# An antibody interface with the helicase inhibitor G39P N-terminal domain

The starting design was an antibody Fv whose heavy chain (HC) and light chain (LC) lay across a largely helical surface of a replicative helicase inhibitor G39P N-terminal domain-containing protein from Bacillaceae. All structures and binding outcomes here were predicted by computer, and none was measured.

Target sequence: MNKKEIYTLMVLIEAYYEKFQFDQYKLDSWHVVLRKYSFERAHENLLEFVAHSPNPPKISDLFNNSSGGRYIPRIYEIDMTAGED

Starting design: VH: DVQLQESGPSLVKPSQTLSLTCSVTGDSITSDDWSWIRKFPGNRLEYMGYVTSDGETYYNPSLKSRISITRDTSKNQYYLDLNSVTTEDTATYYCANANGAYWGQGTLVTVSA VL: DIVLTQSPATLSVTPGNSVSLSCRASQSVGAVLHWYQQKSHESPRLLIKAAKIRLSGIPSRFSGSGSGTDFTLSINSVETEDFGMYFCQQLGYTNDTFGGGTKLEIK

Folding the sequences together gives this model.
């Protein structure tokens, strides 16, 4: 996903969850993780997630994760180091 | 504080290329996605397209054969080229970051013989 | 393409009265709908994101509602500074569209 697509995804999350807020810093942080993920897939995962959770998703909730043998994103790969990896 | 400023000719002849520059200050253009929007006479807005932080481009399908958005990261500028213009391309052109938080003042471009 | 139809095209109001502006989509947009204000000689200013979320610094007299295809911007007790154009925008993957606008003018 590019930053425009992540913005759209975050706006959708705000629409479902009043407590969810984001700024450019949070958007940029999500972009590091979600750069190579499909917007369409993340959107489908969000719609499935909102049916089951009263709380906003974390980044990991937007992937097909391992509770059924699905991919779990390696959050530490974004580790917040300055410009590495 | 991010600021955007459009520049370019105010008058373009039919069949020529309309070329505009957006100068960005207060942030690097490699840190965001950047768009062009235009407002026709009669107040209709059209989203034209955008360039990503990685330099990829996405265009409104209605313009895809005529539009090019490019950038020069060393000058912190991005550009609109619209080929083969007609009088129907007369509009106020805006540059903006892709999420609509920051807009330029807009520049009126008239296409007339 | 998703067509956004705004109504009325022009709305005349006496300051202090309240108004509602309509935006209707040709198909469901979920909640990814924004409201902009554009005053004369200014660029558009984002007021409401995601149909109902007011941006920081936007007066509380502005509120948004709706989902799916029918959306409303409400302005309670219109002030003289509120006159101008109002646009809705839907965010698509690669093809965003805008409504035709509503002009809010003094009666």
């Amino acid at each position: 996903m590019n930053k425009k697509e992540i913005y759209t995804l975050m706006v959708l999350i705000e629409a479902y969850y009043e407590k969810f807020q984001f700024d450019q810093y949070k958007l940029d942080s999500w972009h590091v993780v979600l750069r190579k993920y499909s917007f369409e897939r993340a959107h489908e995962n969000l719609l499935e997630f909102v049916a089951h959770s009263p709380n906003p998703p974390k980044i990991s909730d937007l992937f097909n994760n391992s509770s059924g043998g699905r991919y779990i994103p390696r959050i530490y790969e974004i580790d917040m180091t300055a410009g590495e990896d | 504080d991010v600021q955007l400023q459009e520049s370019g000719p105010s008058l373009v002849k039919p069949s020529q290329t309309l070329s505009l520059t957006c100068s960005v200050t207060g942030d690097s253009i490699t840190s965001d996605d950047w768009s062009w929007i235009r407002k026709f006479p009669g107040n209709r807005l059209e989203y034209m397209g955008y360039v990503t932080s990685d330099g990829e481009t996405y265009y409104n399908p209605s313009l895809k054969s005529r539009i090019s958005i490019t950038r020069d990261t060393s000058k912190n500028q991005y550009y609109l080229d619209l080929n083969s213009v007609t009088t129907e391309d007369t509009a106020t052109y805006y540059c903006a970051n892709a999420n609509g938080a920051y807009w330029g003042q807009g520049t009126l471009v008239t296409v007339s013989a | 393409d998703i067509v956004l139809t705004q109504s009325p095209a022009t709305l005349s109001v006496t300051p202090g009265n309240s108004v509602s502006l309509s935006c209707r989509a040709s198909q469901s947009v979920g909640a990814v709908l924004h409201w902009y204000q554009q005053k004369s000689h200014e660029s558009p200013r984002l007021l409401i994101k995601a149909a109902k979320i007011r941006l920081s610094g936007i007066p509380s007299r502005f509120s948004g509602s709706g989902s799916g295809t029918d959306f409303t911007l409400s302005i309670n007790s219109v002030e003289t500074e509120d006159f101008g154009m109002y646009f809705c925008q839907q965010l698509g993957y690669t093809n965003d569209t805008f409504g035709g606008g509503t002009k809010l003018e003094i009666k």

Numbering runs sequentially along each chain, without an antibody scheme. Binder residues carry HC or LC, and unprefixed residues belong to the target.

The HC covered the target's N-terminal end. HC D33 hydrogen-bonded to the backbone of K3 and K4, HC Y50 and HC T52 met N2, and HC D54 paired with R35. The LC followed the helix from Y7 to E14, with salt bridges from LC D96 to K4 and from LC K49 to E14. Each mutant was made from, and compared with, the best design so far, called the template.

## HC CDR2 and the CDR3 loops

Mutant 1 changed HC Y to Q at position 50, S to R at position 53 and D to A at position 54. The tyrosine had contacted N2 and K4, the serine had grazed K3 and H31, and the aspartate had paired with R35. Predicted affinity fell sharply, and the complex could not be modelled reliably. Removing an aromatic ring and adding positive charge near K3 and R35 may both have contributed.

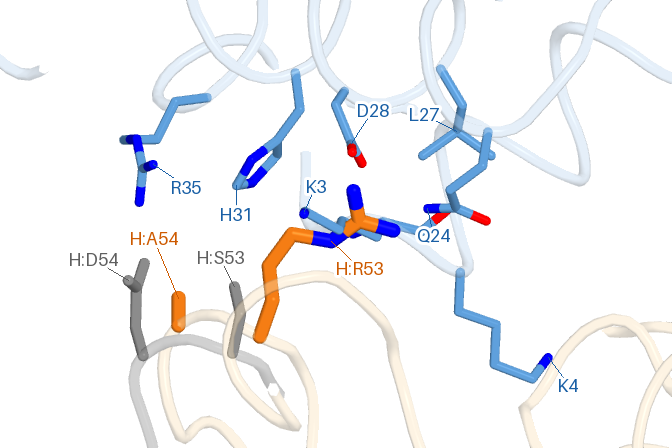
HC S to R at position 53 and D to A at position 54 are shown near K3, H31 and R35, with old side chains gray, new ones orange and target residues blue. Only one of the repeated predictions is pictured each time, with dashes for its possible hydrogen bonds; the text follows the consensus of the predictions, so the two can differ.

Mutant 2 combined HC N to W at position 99 with LC G to L at position 92. The asparagine had rested against Y7, while the glycine had scarcely reached K4. Computed binding went up, and this became the template. In a shifted pose, HC W99 spanned K3, K4, Y7 and L27, LC L92 met L12, and the LC L91 backbone hydrogen-bonded to T8. Both larger side chains plausibly buried more nonpolar surface.

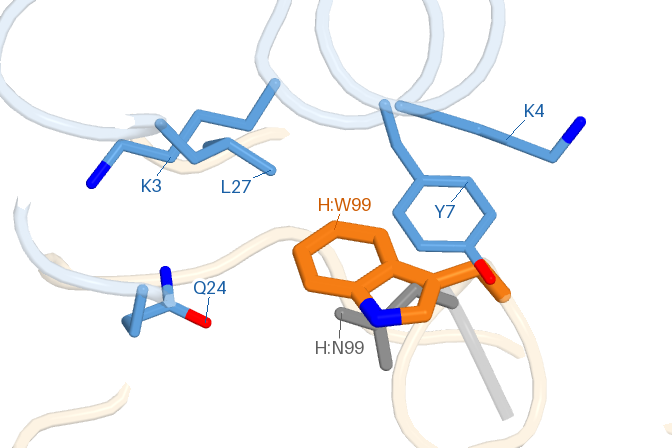
HC N to W at position 99 is shown with K3, K4, Y7, Q24 and L27.

## Along the target's first helix

Mutant 3 carried HC D to Y at position 33 and LC I to R at position 53. The aspartate had held the backbone of K3 and K4, and the isoleucine had lain against E14. Predicted binding was greatly reduced, with no dependable pose. A carboxylate suits the exposed amides at the start of a helix, and tyrosine probably could not replace it, although the LC mutation may also have mattered.

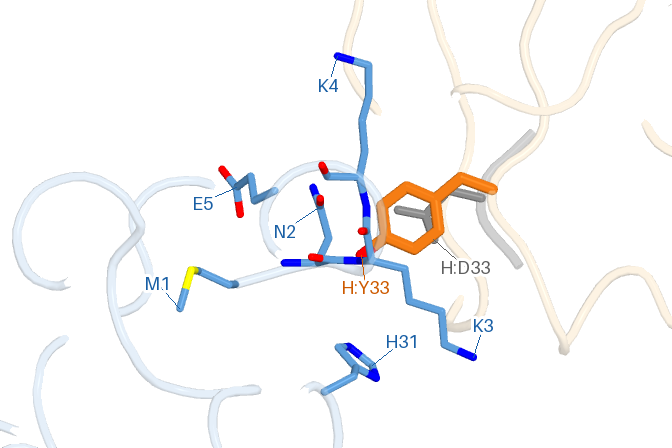
HC D to Y at position 33 appears beside N2, K3, K4 and E5.

In mutant 4, HC D to E at position 33 lengthened that same backbone-binding residue, and LC K to I at position 49 replaced the salt-bridge partner of E14. Computed binding dropped steeply. No trustworthy structure emerged, so the lost charge pair was a possible cause that could not be separated from the longer acid.

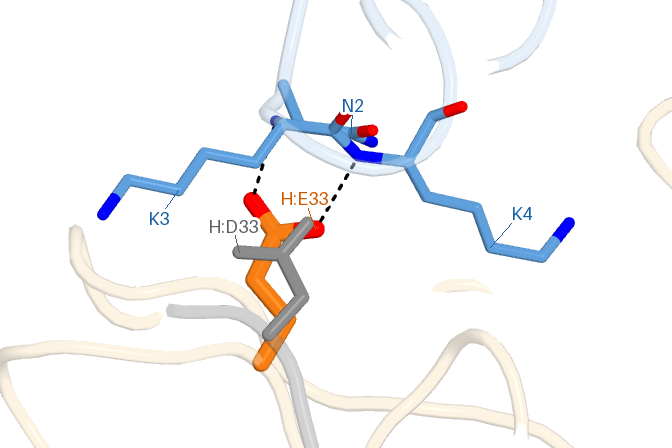
HC D to E at position 33 is drawn with N2, K3 and K4.

Mutant 5 introduced HC T to I at position 52, HC E to D at position 56 and LC L to E at position 91. HC T52 had touched N2, HC E56 had made no lasting contact, and LC L91 had bonded to T8 through its backbone. Predicted affinity fell far below the template's, leaving the pose uncertain. Burying a charge near Y7 and T8, or crowding N2, might have been responsible.

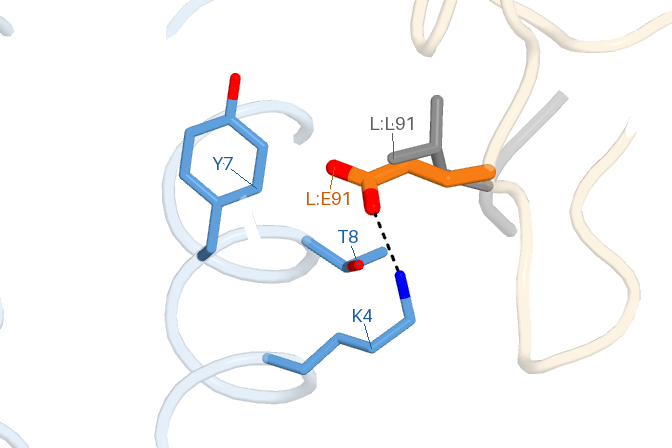
LC L to E at position 91 is shown with K4, Y7 and T8.

Mutant 6 changed only HC G to L at position 100, where the glycine had no persistent target contact. Predicted affinity rose, and the mutation joined the template. The leucine made no stable contact either, but HC W99 gained Q24, LC H34 shifted its packing from Y7 to V11, and LC K49 settled against E14, while LC V32 lost V11. The benefit seemed indirect, perhaps from restricting a flexible loop.

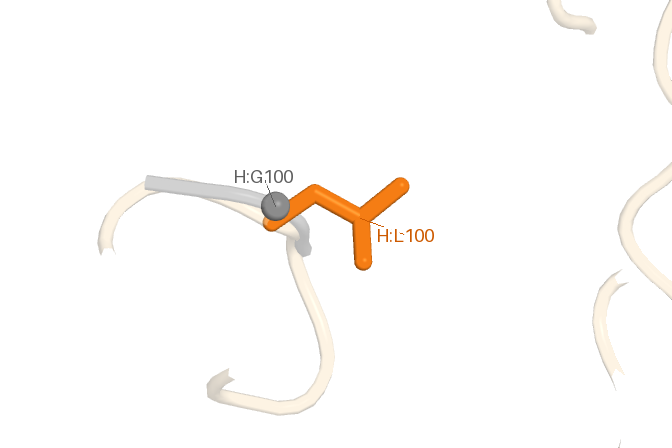
HC G to L at position 100 is shown with no target residue near enough to draw.

Mutant 7 paired HC T to S at position 52 with LC D to R at position 96, replacing a neighbor of N2 and the salt-bridge partner of K4. A large fall in computed binding followed, and the binder could not be placed with confidence. Repulsion between the arginine and K4 was a likely factor, though the serine's effect was not isolated.

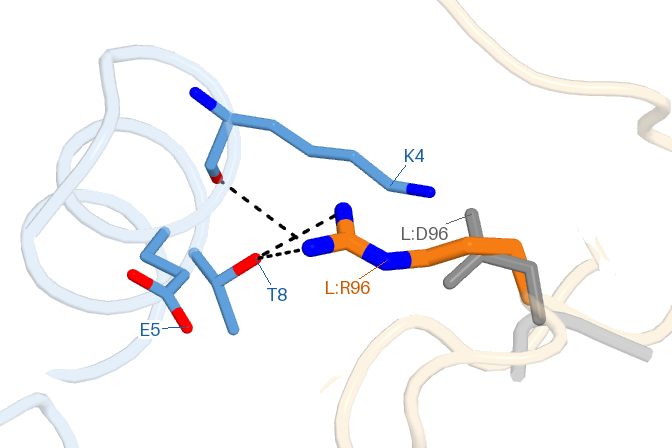
LC D to R at position 96 appears with K4, E5 and T8.

## The surface around K3 and Y7

Mutant 8 changed HC W to S at position 99, where the indole had covered K3, Y7, Q24 and L27. Predicted binding was reduced. Serine kept only the contact with Y7, suggesting that the broad ring mattered because it reached across neighboring helices.

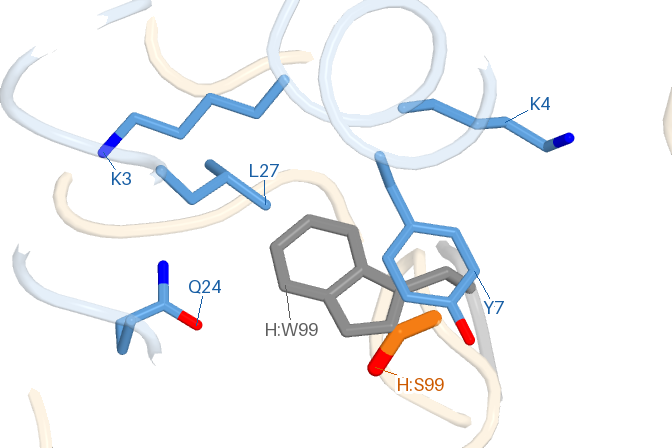
HC W to S at position 99 is drawn with K3, K4, Y7, Q24 and L27.

Mutant 9 combined HC W to F at position 99, on that same patch, with LC L to D at position 91 and LC L to I at position 92. LC L91 had contacted Y7 and T8, and LC L92 had touched L12. Computed binding went down. HC F99 retained only Y7 and L27, LC D91 hydrogen-bonded to T8 but left Y7, and LC I92 met F39. LC H34 also lost its hydrogen bond to Y7. Thinner packing probably contributed, but no single mutation could be blamed.

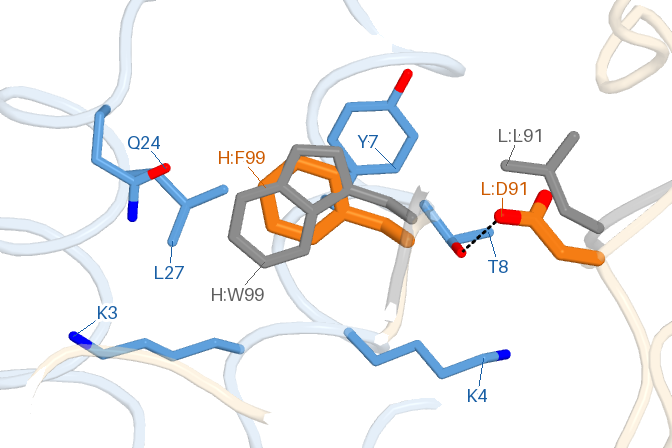
HC W to F at position 99 and LC L to D at position 91 appear with K3, Y7, T8 and L27.

Mutant 10 carried HC S to Y at position 31 and HC S to K at position 53. The former serine had bonded to K3 through its backbone, and the latter had brushed K3 and H31. Predicted affinity fell. HC Y31 preserved the backbone bond, while HC K53 lay against K3 and H31 but approached R35. Repulsion may have outweighed the added packing.

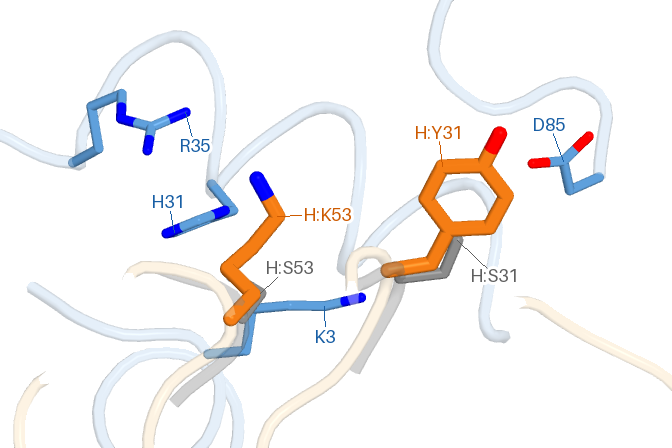
HC S to Y at position 31 and S to K at position 53 are shown with K3, H31 and R35.

In mutant 11, HC D to G at position 33 and HC T to I at position 52 replaced the partners of the K3 and K4 backbone and of N2, respectively. Computed binding went down sharply, and no reliable pose was found. Glycine had no side chain to accept hydrogen bonds, a plausible cause, but the isoleucine had also been present in mutant 5 and remained suspect.

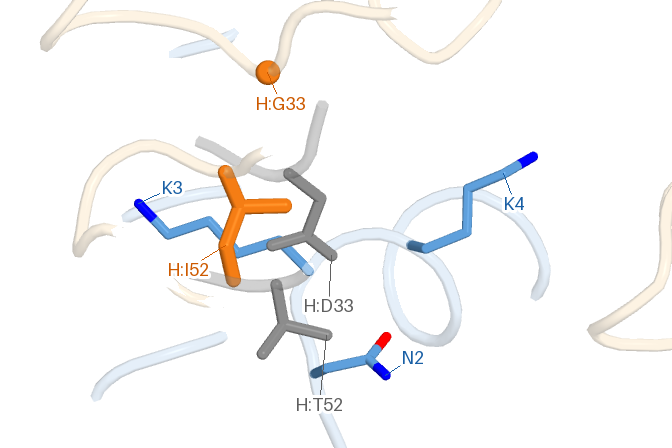
HC D to G at position 33 and T to I at position 52 appear beside N2, K3 and K4.

## LC CDR1 and CDR2

Mutant 12 changed LC V to L at position 32, H to R at position 34 and I to S at position 53. The valine had touched L12, the histidine Y7 and V11, and the isoleucine E14. Predicted binding was severely reduced. Without a credible pose the cause stayed uncertain, although a long, charged arginine seemed ill suited to the nonpolar surface around V11.

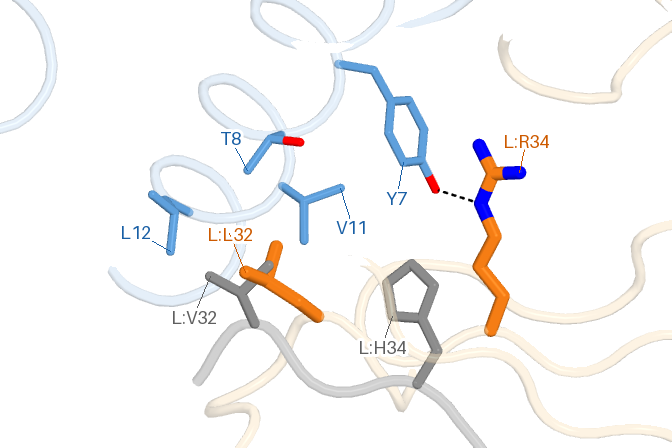
LC V to L at position 32 and H to R at position 34 are drawn with Y7, T8, V11 and L12.

Mutant 13 changed LC G to H at position 30, V to A at position 32 and K to R at position 52. The glycine had lacked a regular partner, the valine had touched L12, and the lysine had skimmed E18. Predicted binding was improved, and all three mutations entered the template. The pose shifted, with LC H30 against H43 and L47, and LC R52 hydrogen-bonded to the A15 backbone. LC A32 only grazed T8 and L12, and LC L92 left L12. The new outer contacts probably helped, and the smaller alanine may have allowed the movement.

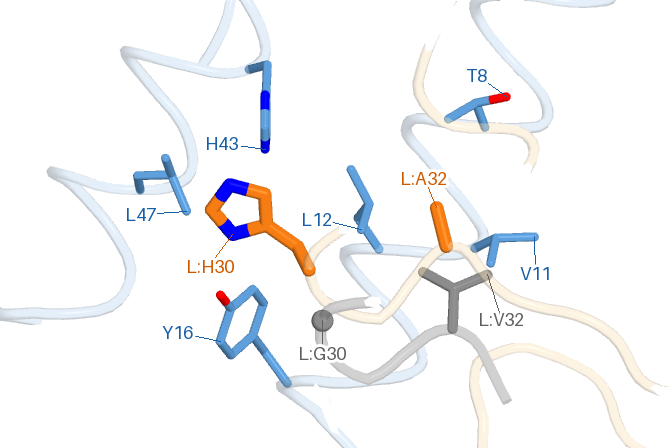
LC G to H at position 30 and V to A at position 32 appear with T8, L12, H43 and L47.

Mutant 14 joined HC W to S at position 99 with LC A to L at position 31. The tryptophan had covered K3, K4, Y7 and L27, while the alanine had just reached L12 and A15. Predicted affinity declined. LC L31 nestled against A15 and Y16, but HC S99 kept only Y7. As in mutant 8, losing the indole was the likely cost.

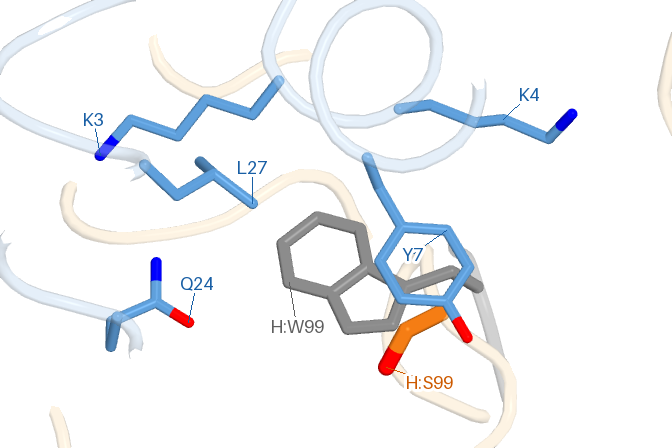
HC W to S at position 99 is shown among K3, K4, Y7, Q24 and L27.

Mutant 15 repeated LC A to L at position 31, beside L12 and A15, with HC I to V at position 29, which had no consistent target contact. Computed binding was essentially unchanged, and the template was kept. LC L31 again met A15 and Y16, LC A50 gained V11 and LC I53 gained A15, while LC H34 lost V11. The extra contacts apparently brought no net benefit.

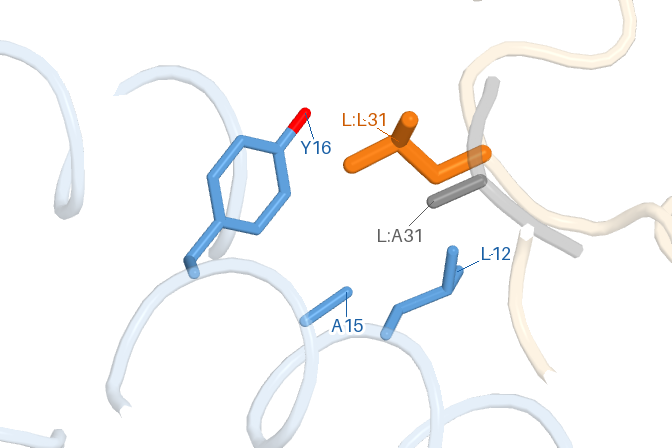
LC A to L at position 31 is drawn with L12, A15 and Y16.

Mutant 16 changed LC I to L at position 53, which had rested on E14. Predicted affinity stayed about level, so the template retained isoleucine. Leucine touched E14 as well, suggesting that either branched shape served here.

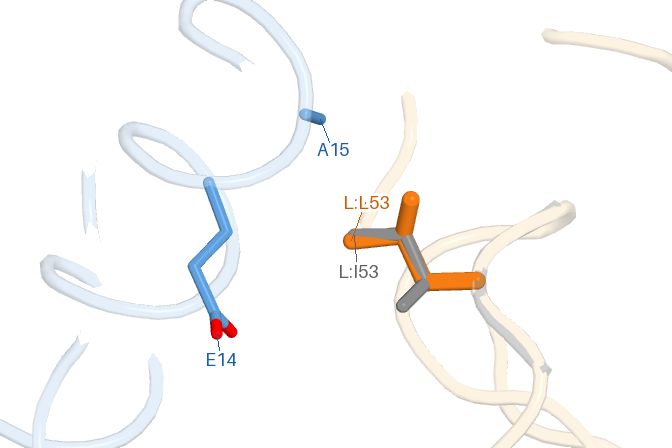
LC I to L at position 53 appears with E14 and A15.

## Around N2 and K4

Mutant 17 changed HC Y to D at position 50, Y to V at position 58 and Y to R at position 59. HC Y50 had hydrogen-bonded to N2 and lain against N2 and K4, HC Y58 had brushed N2, and HC Y59 had no stable partner. Computed binding went down. HC D50 formed a salt bridge with K4 but lost N2, and neither HC Y47 nor HC W99 still pressed against K4. The charge pair probably did not repay the lost packing and hydrogen bond, though the other mutations may have contributed.

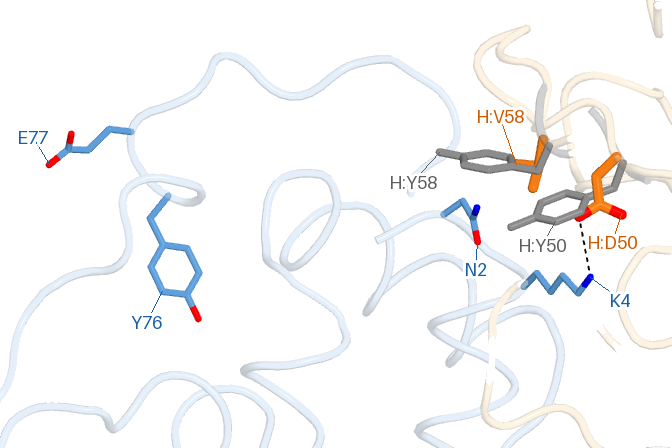
HC Y to D at position 50 and Y to V at position 58 are shown with N2 and K4.

Mutant 18 carried HC D to E at position 33, HC V to I at position 51 and LC D to S at position 96. HC D33 had held the K3 and K4 backbone, HC V51 had made no lasting contact, and LC D96 had paired with K4. Predicted binding was about the same, and the template stood. HC E33 kept the backbone bonds and also touched N2, while LC S96 hardly reached K4. In hindsight, this pointed toward the loss of LC K49 in mutant 4, and away from mere loss of the salt bridge in mutant 7, although the templates differed.

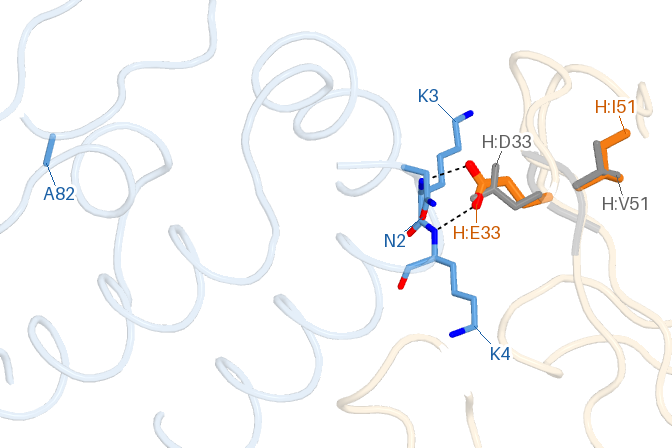
HC D to E at position 33 and V to I at position 51 appear with N2, K3 and K4.

## The interface as a whole

Mutant 13 was the best design, with predicted affinity far above the starting design's. It had acquired HC W99 and LC L92, then HC L100, and then LC H30, LC A32 and LC R52.

Final design: VH: DVQLQESGPSLVKPSQTLSLTCSVTGDSITSDDWSWIRKFPGNRLEYMGYVTSDGETYYNPSLKSRISITRDTSKNQYYLDLNSVTTEDTATYYCANAWLAYWGQGTLVTVSA VL: DIVLTQSPATLSVTPGNSVSLSCRASQSVHAALHWYQQKSHESPRLLIKAARIRLSGIPSRFSGSGSGTDFTLSINSVETEDFGMYFCQQLLYTNDTFGGGTKLEIK

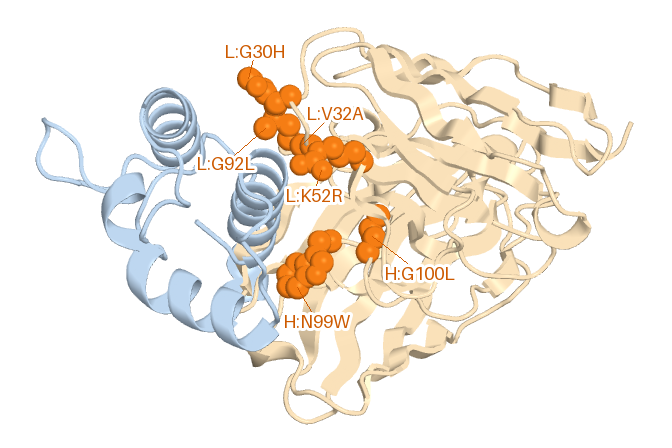
The final complex is shown with the target pale blue, the binder pale orange and the side chains that differ from the start as orange spheres.

The predictions favored a large aromatic at HC position 99, with tryptophan spanning K3, K4, Y7 and L27, and leucine over glycine at HC position 100. Single mutations supported both preferences. Evidence from combined mutations favored an acid at HC position 33 for the K3 and K4 backbone, tyrosine at HC position 50 for N2 and K4, and keeping HC D54 opposite R35 and LC K49 opposite E14.

Along the helix, the favored design used LC H34 and LC L91 against Y7, T8 and V11, with a small residue at LC position 32. It reached outward through LC H30 and LC L92 to F39, H43 and L47, and through LC R52 to the A15 backbone. Leucine appeared tolerable at LC positions 31 and 53, as did serine at LC position 96.

The predictions disfavored shrinking HC W99 and, less certainly, removing the acid at HC position 33, placing isoleucine at HC position 52, adding positive charge near K4 or R35, and putting charged side chains at LC positions 34 or 91.